# Editing a minibinder against an ASCH domain protein

Target, an ASCH domain-containing protein from Bacillota: MKALSLHPYYATLIAAGEKHIEYRSWSTPYRGLLLICASQYNDGPQFPRGYALCIVNLVHITGGNRKYAWHFDPEVVPIAPFPVKGKIHLFDVPDEKITVLYETGTDHFVDFDTAYSLWIDEGICRDVE

Starting binder, 63 residues: MKLSEMSDEQLEVLIALLEAAVEALEKRYPNASDSGPKAKIEFFKARVKFLKKYLERRRRRRQ

A model of the two together, with the target as the first chain:
């Protein structure tokens, strides 16, 4: 899966569904699933650092001249957090490291196969091309 | 994934993420009378409480 590293505060806001636009000085033709990772930047002890936190769908990039707005689908797919070493720009993370957590009005998460199926079928995230 | 398949470390990071989300939301909406932000804050708080109880009970069972 393609991954993007952000400062922990902003990665947390994305994971909480509070941030749907990320600004970058660069663009990509890639659209689809994006693993959101918190970098090692210290935004405070409360913010997880060096972990993959969630999946979003990158639907659109607007702007130009080194000021690009990356638009995410408002729906956020929860994952089991795992350690990741971030890289500059987009980088690849093996799909086998990613376990999707999905909740359907219960007080516990469903299993991976069920969550992944519901996530695709419910339109939580657009398909990866 | 079932919660039973998550490591103690993964559960701790998930709890930390949700607590950080609550803190960020409360700072952005300090007087959350709006139904949307208030409901989200309450949902994340309930999730934190549930996961902390689950992890506590699991640790006792595994001792």
């Amino acid at each position: 899966m393609k991954a993007l590293s952000l400062h922990p505060y902003y990665a947390t806001l994305i994971a909480a569904g509070e941030k749907h636009i990320e600004y970058r000085s660069w663009s990509t033709p890639y659209r689809g699933l994006l693993l959101i990772c918190a970098s090692q930047y210290n935004d405070g002890p409360q913010f997880p650092r060096g972990y993959a936190l969630c999946i979003v769908n990158l639907v659109h990039i607007t702007g130009g001249n080194r000021k690009y707005a990356w638009h995410f689908d408002p729906e956020v797919v929860p994952i089991a957090p795992f350690p990741v070493k971030g890289k500059i720009h987009l980088f690849d993370v093996p799909d086998e490291k990613i376990t999707v957590l999905y909740e359907t009005g219960t007080d516990h998460f469903v299993d991976f196969d069920t969550a992944y199926s519901l996530w695709i079928d419910e339109g939580i995230c657009r398909d990866v091309e | 994934m079932k919660l039973s398949e998550m490591s103690d470390e993964q559960l701790e990071v998930l709890i930390a993420l949700l607590e950080a989300a609550v803190e960020a939301l409360e700072k952005r909406y300090p007087n959350a009378s709006d139904s949307g932000p208030k409901a989200k804050i309450e949902f994340f708080k309930a999730r934190v409480k549930f996961l902390k109880k689950y992890l506590e009970r699991r640790r006792r069972r595994r001792q």

The target site combines a largely nonpolar surface, including Ala15, Phe47, Pro48, Leu53 and Pro81, with polar groups such as Glu18, Gln46 and exposed backbone. The binder meets it mainly through helix 1, with help from helix 2 and the loops. All structures and binding effects here come from computation, and none has been measured.

## Round 1

What does p.Glu23Pro do in binder helix 1?

Result: It is predicted to impair binding severely. Glu23 rests against target Gln46 and hydrogen-bonds to it, whereas proline makes no lasting contact and the binder shifts. Lacking a backbone NH, proline probably also disturbs the helix.

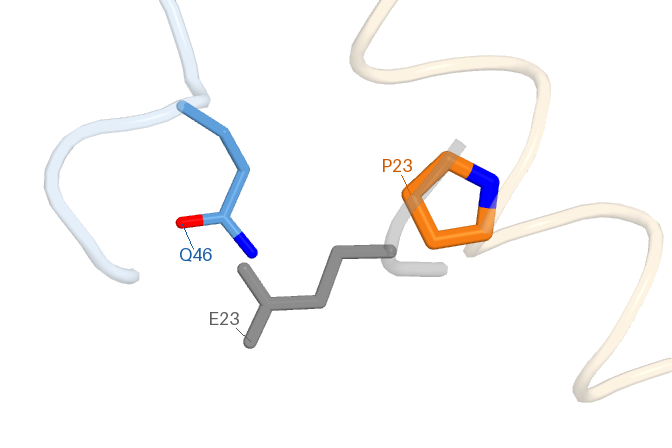
The edit p.Glu23Pro beside target Gln46, with the old side chain gray, the new one orange and target residues blue. In every panel, a dashed line is a polar contact in that particular model; some don't hold up in repeat predictions, and the text doesn't count them.

## Round 2

Does p.Phe50Tyr, in helix 2, make a difference?

Result: Predicted binding is about the same, so the edit is not kept. Phe50 has no stable partner, and tyrosine only grazes target Ile120 in a shifted pose, suggesting a peripheral position.

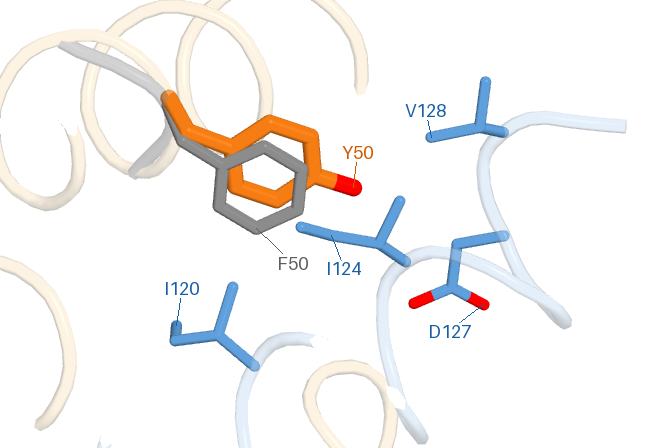
The edit p.Phe50Tyr near target Ile120, Ile124, Asp127 and Val128, with the old binder overlaid on the new pose.

## Round 3

How does p.Lys40Ile fare in the same helix?

Result: The predicted effect is strongly negative, with no reliable placement of the binder. Lys40 forms a salt bridge with target Glu18 and hydrogen-bonds to the backbone of Ala16 and Gly17. An isoleucine side chain can do neither, which probably explains the loss.

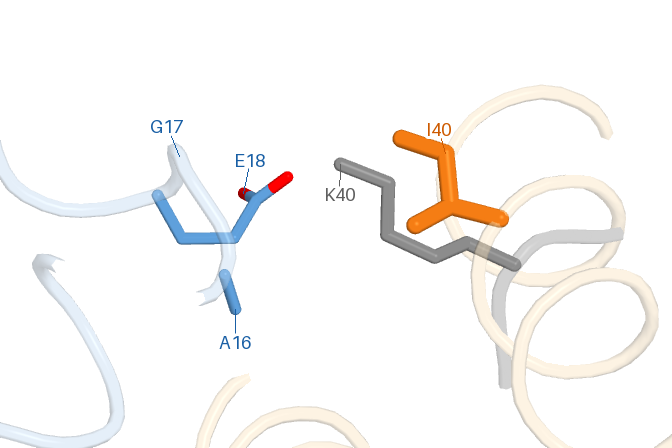
The edit p.Lys40Ile with target Ala16, Gly17 and Glu18.

## Round 4

What follows from p.Ala16Gln in helix 1?

Result: The variant is predicted to bind better and becomes the best design so far. Alanine scarcely reaches target Gln46 and Pro48. Glutamine lies against both and hydrogen-bonds to the backbone of Pro45, Gln46 and Phe47, apparently fastening this loop to the helix. As the pose adjusts, binder Leu17 also meets target Pro48.

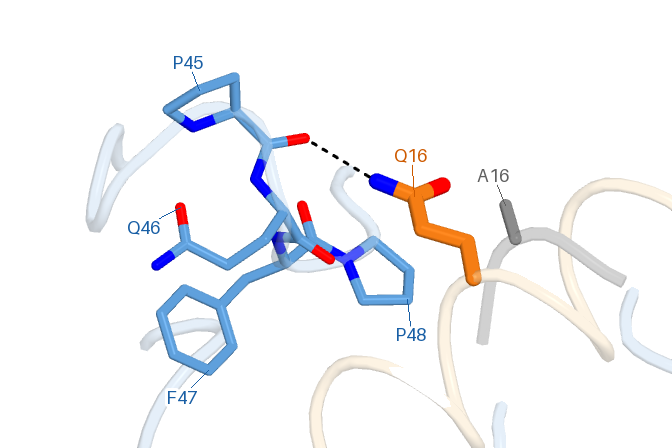
The edit p.Ala16Gln with target Pro45, Gln46, Phe47 and Pro48.

## Round 5

How does helix 1 respond to p.Glu9Arg/p.Val13Ser/p.Leu14Ile?

Result: Predicted binding is far worse, and the pose becomes uncertain. Beforehand, Glu9 hydrogen-bonds to target Tyr51, Val13 touches target Tyr51 and Pro81, and Leu14 touches target Pro81 and Leu101. Reversed charge, lost nonpolar surface or altered branching could each contribute, but their effects cannot be separated.

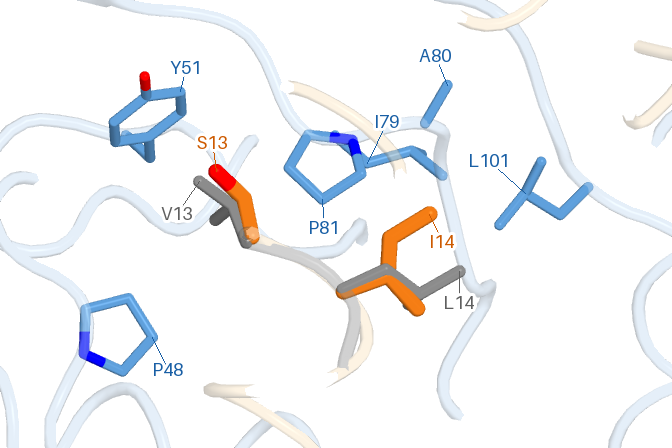
The edits p.Val13Ser/p.Leu14Ile overlaid on the earlier pose, near target Pro48, Tyr51, Pro81 and Leu101.

## Round 6

What about p.Leu14Tyr alone?

Result: The predicted effect is neutral, and leucine stays. Tyrosine covers the same target residues, Pro81 and Leu101, so there seems to be room for a ring. Binder Gln16 loses its hydrogen bond to the target Phe47 backbone without evident net cost.

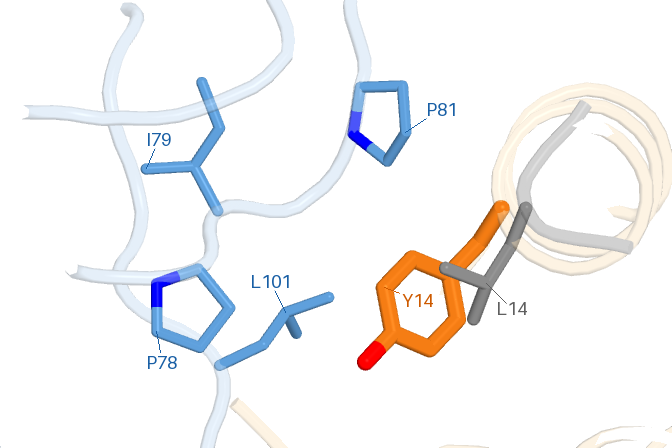
The edit p.Leu14Tyr with target Pro78, Ile79, Pro81 and Leu101.

## Round 7

What happens when p.Glu23Gln removes a charge from helix 1?

Result: Predicted binding hardly changes, and glutamate is retained. Glutamine preserves both the packing and the hydrogen bond with target Gln46. The charge therefore looks dispensable, and proline's penalty more likely reflects lost contact or helix distortion.

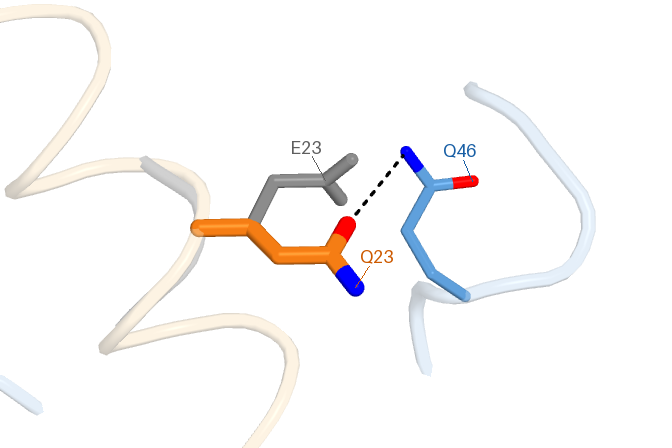
The edit p.Glu23Gln beside target Gln46, with the old binder overlaid on the new pose.

## Round 8

What is the effect of p.Leu17Asn in helix 1?

Result: It is predicted to impair binding greatly, leaving no dependable pose. Leu17 nestles among target Thr12, Ala15, Pro48 and Leu53. In that mostly nonpolar setting, an amide would probably shed water without finding replacement hydrogen bonds.

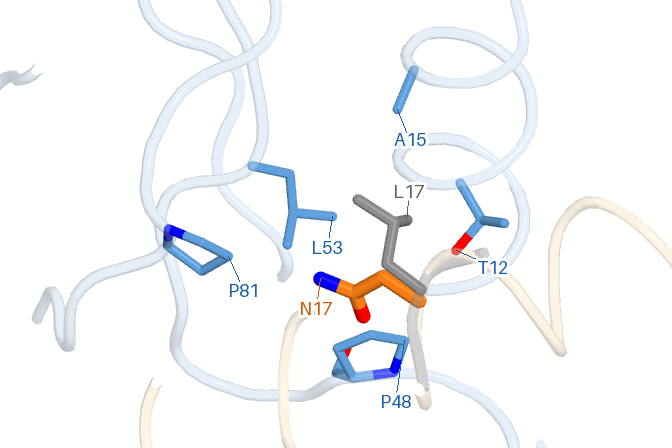
The edit p.Leu17Asn overlaid on the earlier pose, with target Thr12, Ala15, Pro48, Leu53 and Pro81.

## Round 9

Does p.Tyr29Lys, in the loop between the helices, change anything?

Result: The variant is predicted to bind about equally well and is not adopted. Binder Tyr29's hydrogen bond to target Glu18 disappears, as does binder Arg28's to that residue's backbone. In the shifted pose, binder Leu3 meets target Trp119 and binder Ser4 hydrogen-bonds to target Asp127, which may compensate.

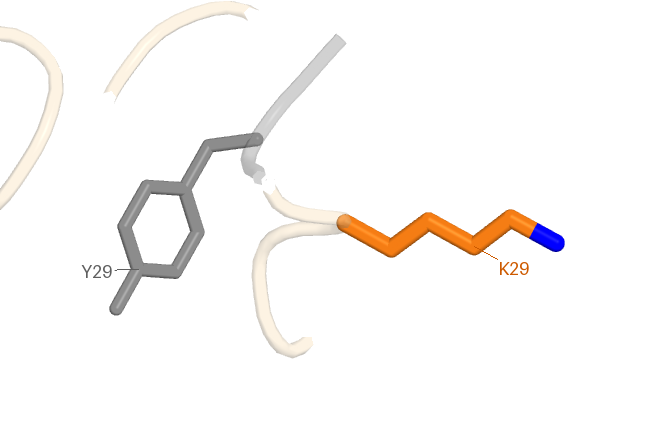
The edit p.Tyr29Lys, with the old binder overlaid on the new pose and no target residue close enough to draw.

## Round 10

How does p.Gln16Asn, one methylene shorter, compare?

Result: It is predicted to bind much worse. Asparagine only brushes target Gln46 and Pro48, the hydrogen bonds to that loop's backbone vanish, and binder Leu17 loses target Pro48. The amide apparently needs glutamine's reach.

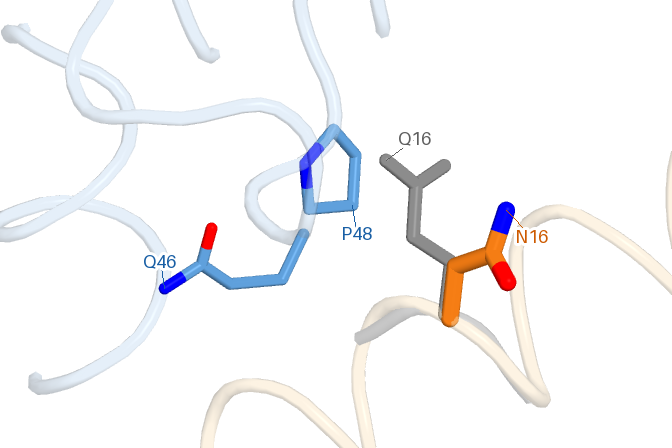
The edit p.Gln16Asn near target Gln46 and Pro48, with the old binder overlaid on the new pose.

## Round 11

What does p.Gln16Ser do?

Result: The predicted effect is negative, so Gln16 remains. Serine loses the same hydrogen bonds and packing, again suggesting insufficient length. The contacts do not explain why it costs less than asparagine.

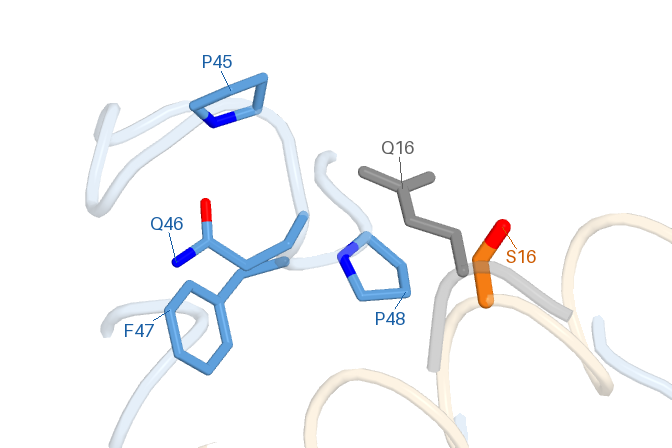
The edit p.Gln16Ser with target Pro45, Gln46, Phe47 and Pro48.

## Round 12

How does p.Gln10Phe fare early in helix 1?

Result: Predicted binding falls sharply, and the binder cannot be placed with confidence. Gln10 hydrogen-bonds to the backbone of target Pro81. A phenyl ring cannot replace that bond and may also crowd the loop.

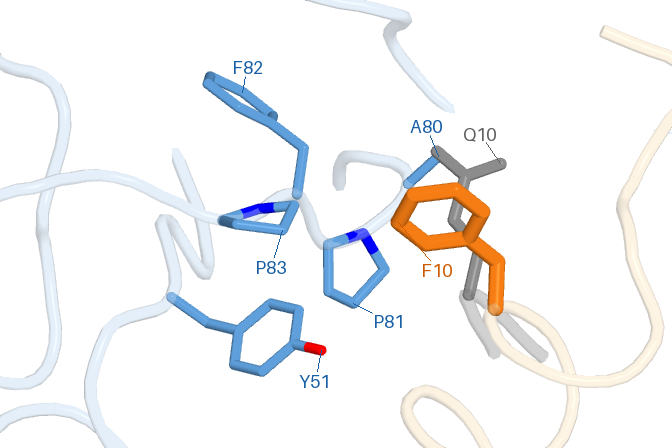
The edit p.Gln10Phe with target Tyr51, Ala80, Pro81, Phe82 and Pro83.

## Round 13

What comes of p.Ala20Glu in helix 1?

Result: It is predicted to impair binding heavily, and no trustworthy pose emerges. Ala20 sits against target Phe47. Glutamate plausibly brings too much bulk, along with a poorly solvated charge, to this aromatic surface.

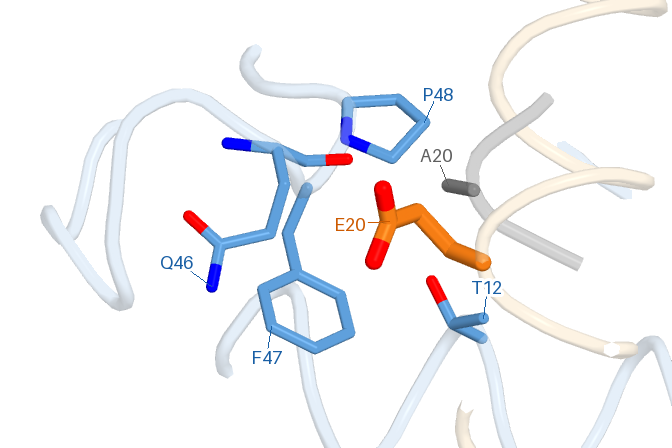
The edit p.Ala20Glu with target Thr12, Gln46, Phe47 and Pro48.

## Round 14

What does p.Gln10Leu/p.Gln16Met/p.Lys40Glu do across both helices?

Result: The predicted effect is very negative, with the binder's position unresolved. Both glutamines give up amides that bond to target backbone, and position 40 now carries the same charge as its former partner, target Glu18. Any of these could hurt, and none is isolated here.

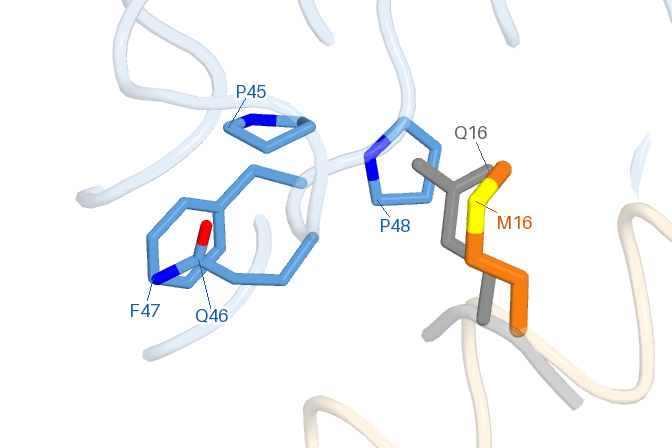
The edit p.Gln16Met with target Pro45, Gln46, Phe47 and Pro48.

## Round 15

What follows from p.Glu5Lys in the binder's N-terminal loop?

Result: It is predicted to improve binding and joins Gln16 in the best design so far. Neither side chain holds a contact with the target, so no direct interaction explains the gain. The effect may be indirect: as the pose shifts, binder Met1 touches target Ala80 and makes a backbone hydrogen bond to target Trp119, which binder Leu3 also meets.

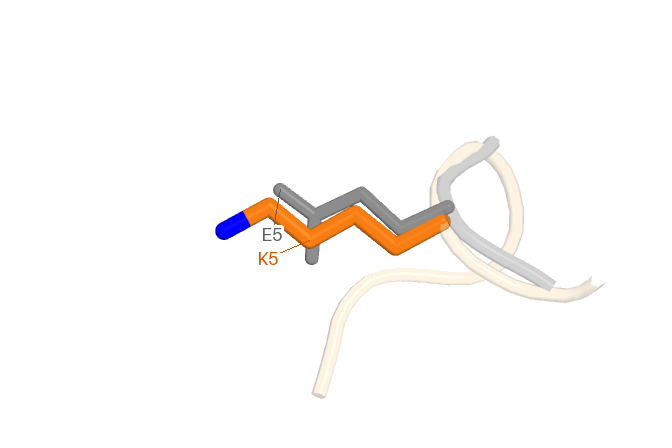
The edit p.Glu5Lys, with the old binder overlaid on the new pose and no target residue close enough to draw.

## Round 16

How does p.Lys2Asp/p.Ala21Ile/p.Ala24Leu fare, spanning that loop and helix 1?

Result: The variant is predicted to bind better, and all three edits are kept. Where the alanines only skim the surface, Ile21 presses against target Ala15 and Ala16, and Leu24 against target Tyr9, Thr12, Leu13 and Phe47. Binder Tyr29 also settles against target Glu18.

Position 2 loses its contact with target Arg126, while binder Met1 loses its links to target Ala80 and Trp119, and binder Met6 also leaves Trp119. Fuller nonpolar packing plausibly outweighs these losses, although no single edit can be credited.

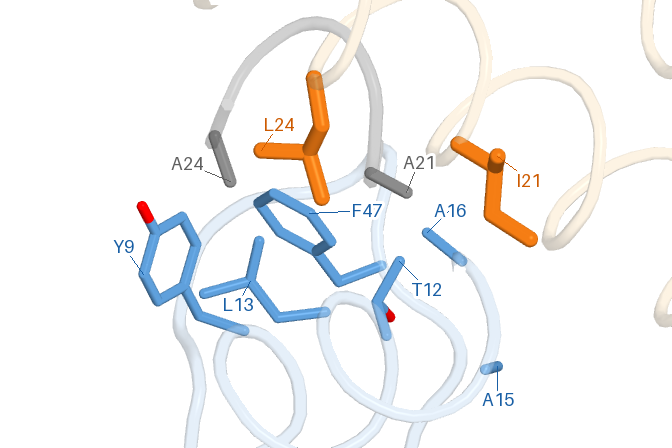
The edits p.Ala21Ile/p.Ala24Leu with target Tyr9, Thr12, Leu13, Ala15, Ala16 and Phe47.

## What the target wants

The best design overall carries p.Lys2Asp/p.Glu5Lys/p.Ala16Gln/p.Ala21Ile/p.Ala24Leu. It is predicted to bind far better than the start, with a confidently modelled interface.

Final sequence: MDLSKMSDEQLEVLIQLLEAIVELLEKRYPNASDSGPKAKIEFFKARVKFLKKYLERRRRRRQ

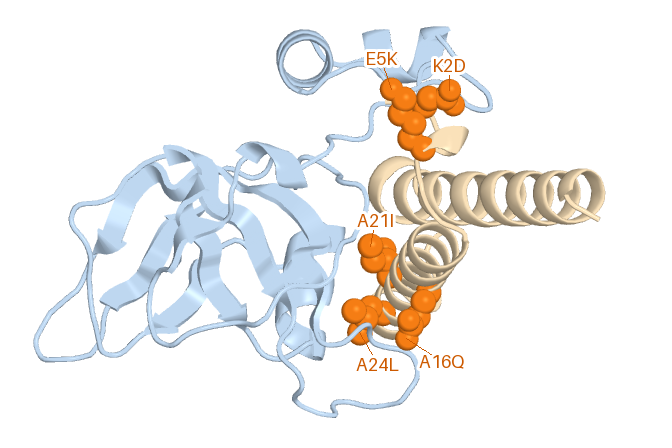
The final complex, with the target pale blue, the binder pale orange and side chains that differ from the start as orange spheres.

The predictions favor a nonpolar face on binder helix 1: Val13 and Leu14 by target Pro81, Leu17 at the center, and a small Ala20 against target Phe47. Larger hydrophobic side chains at 21 and 24 are favored as part of a combined edit.

Around that face, they favor polar groups with enough reach: binder Gln10 for the backbone of target Pro81, binder Gln16 for the backbone of target Pro45 and Gln46, and a positive Lys40 for target Glu18. Lysine is also preferred to glutamate at binder position 5, for unclear reasons.

The binder tolerates tyrosine at 14 or 50, glutamine at 23 and lysine at 29. The predictions argue against proline at 23, short side chains at 16, polarity at 17, a bulky acid at 20, and nonpolar replacements for Gln10 or Lys40.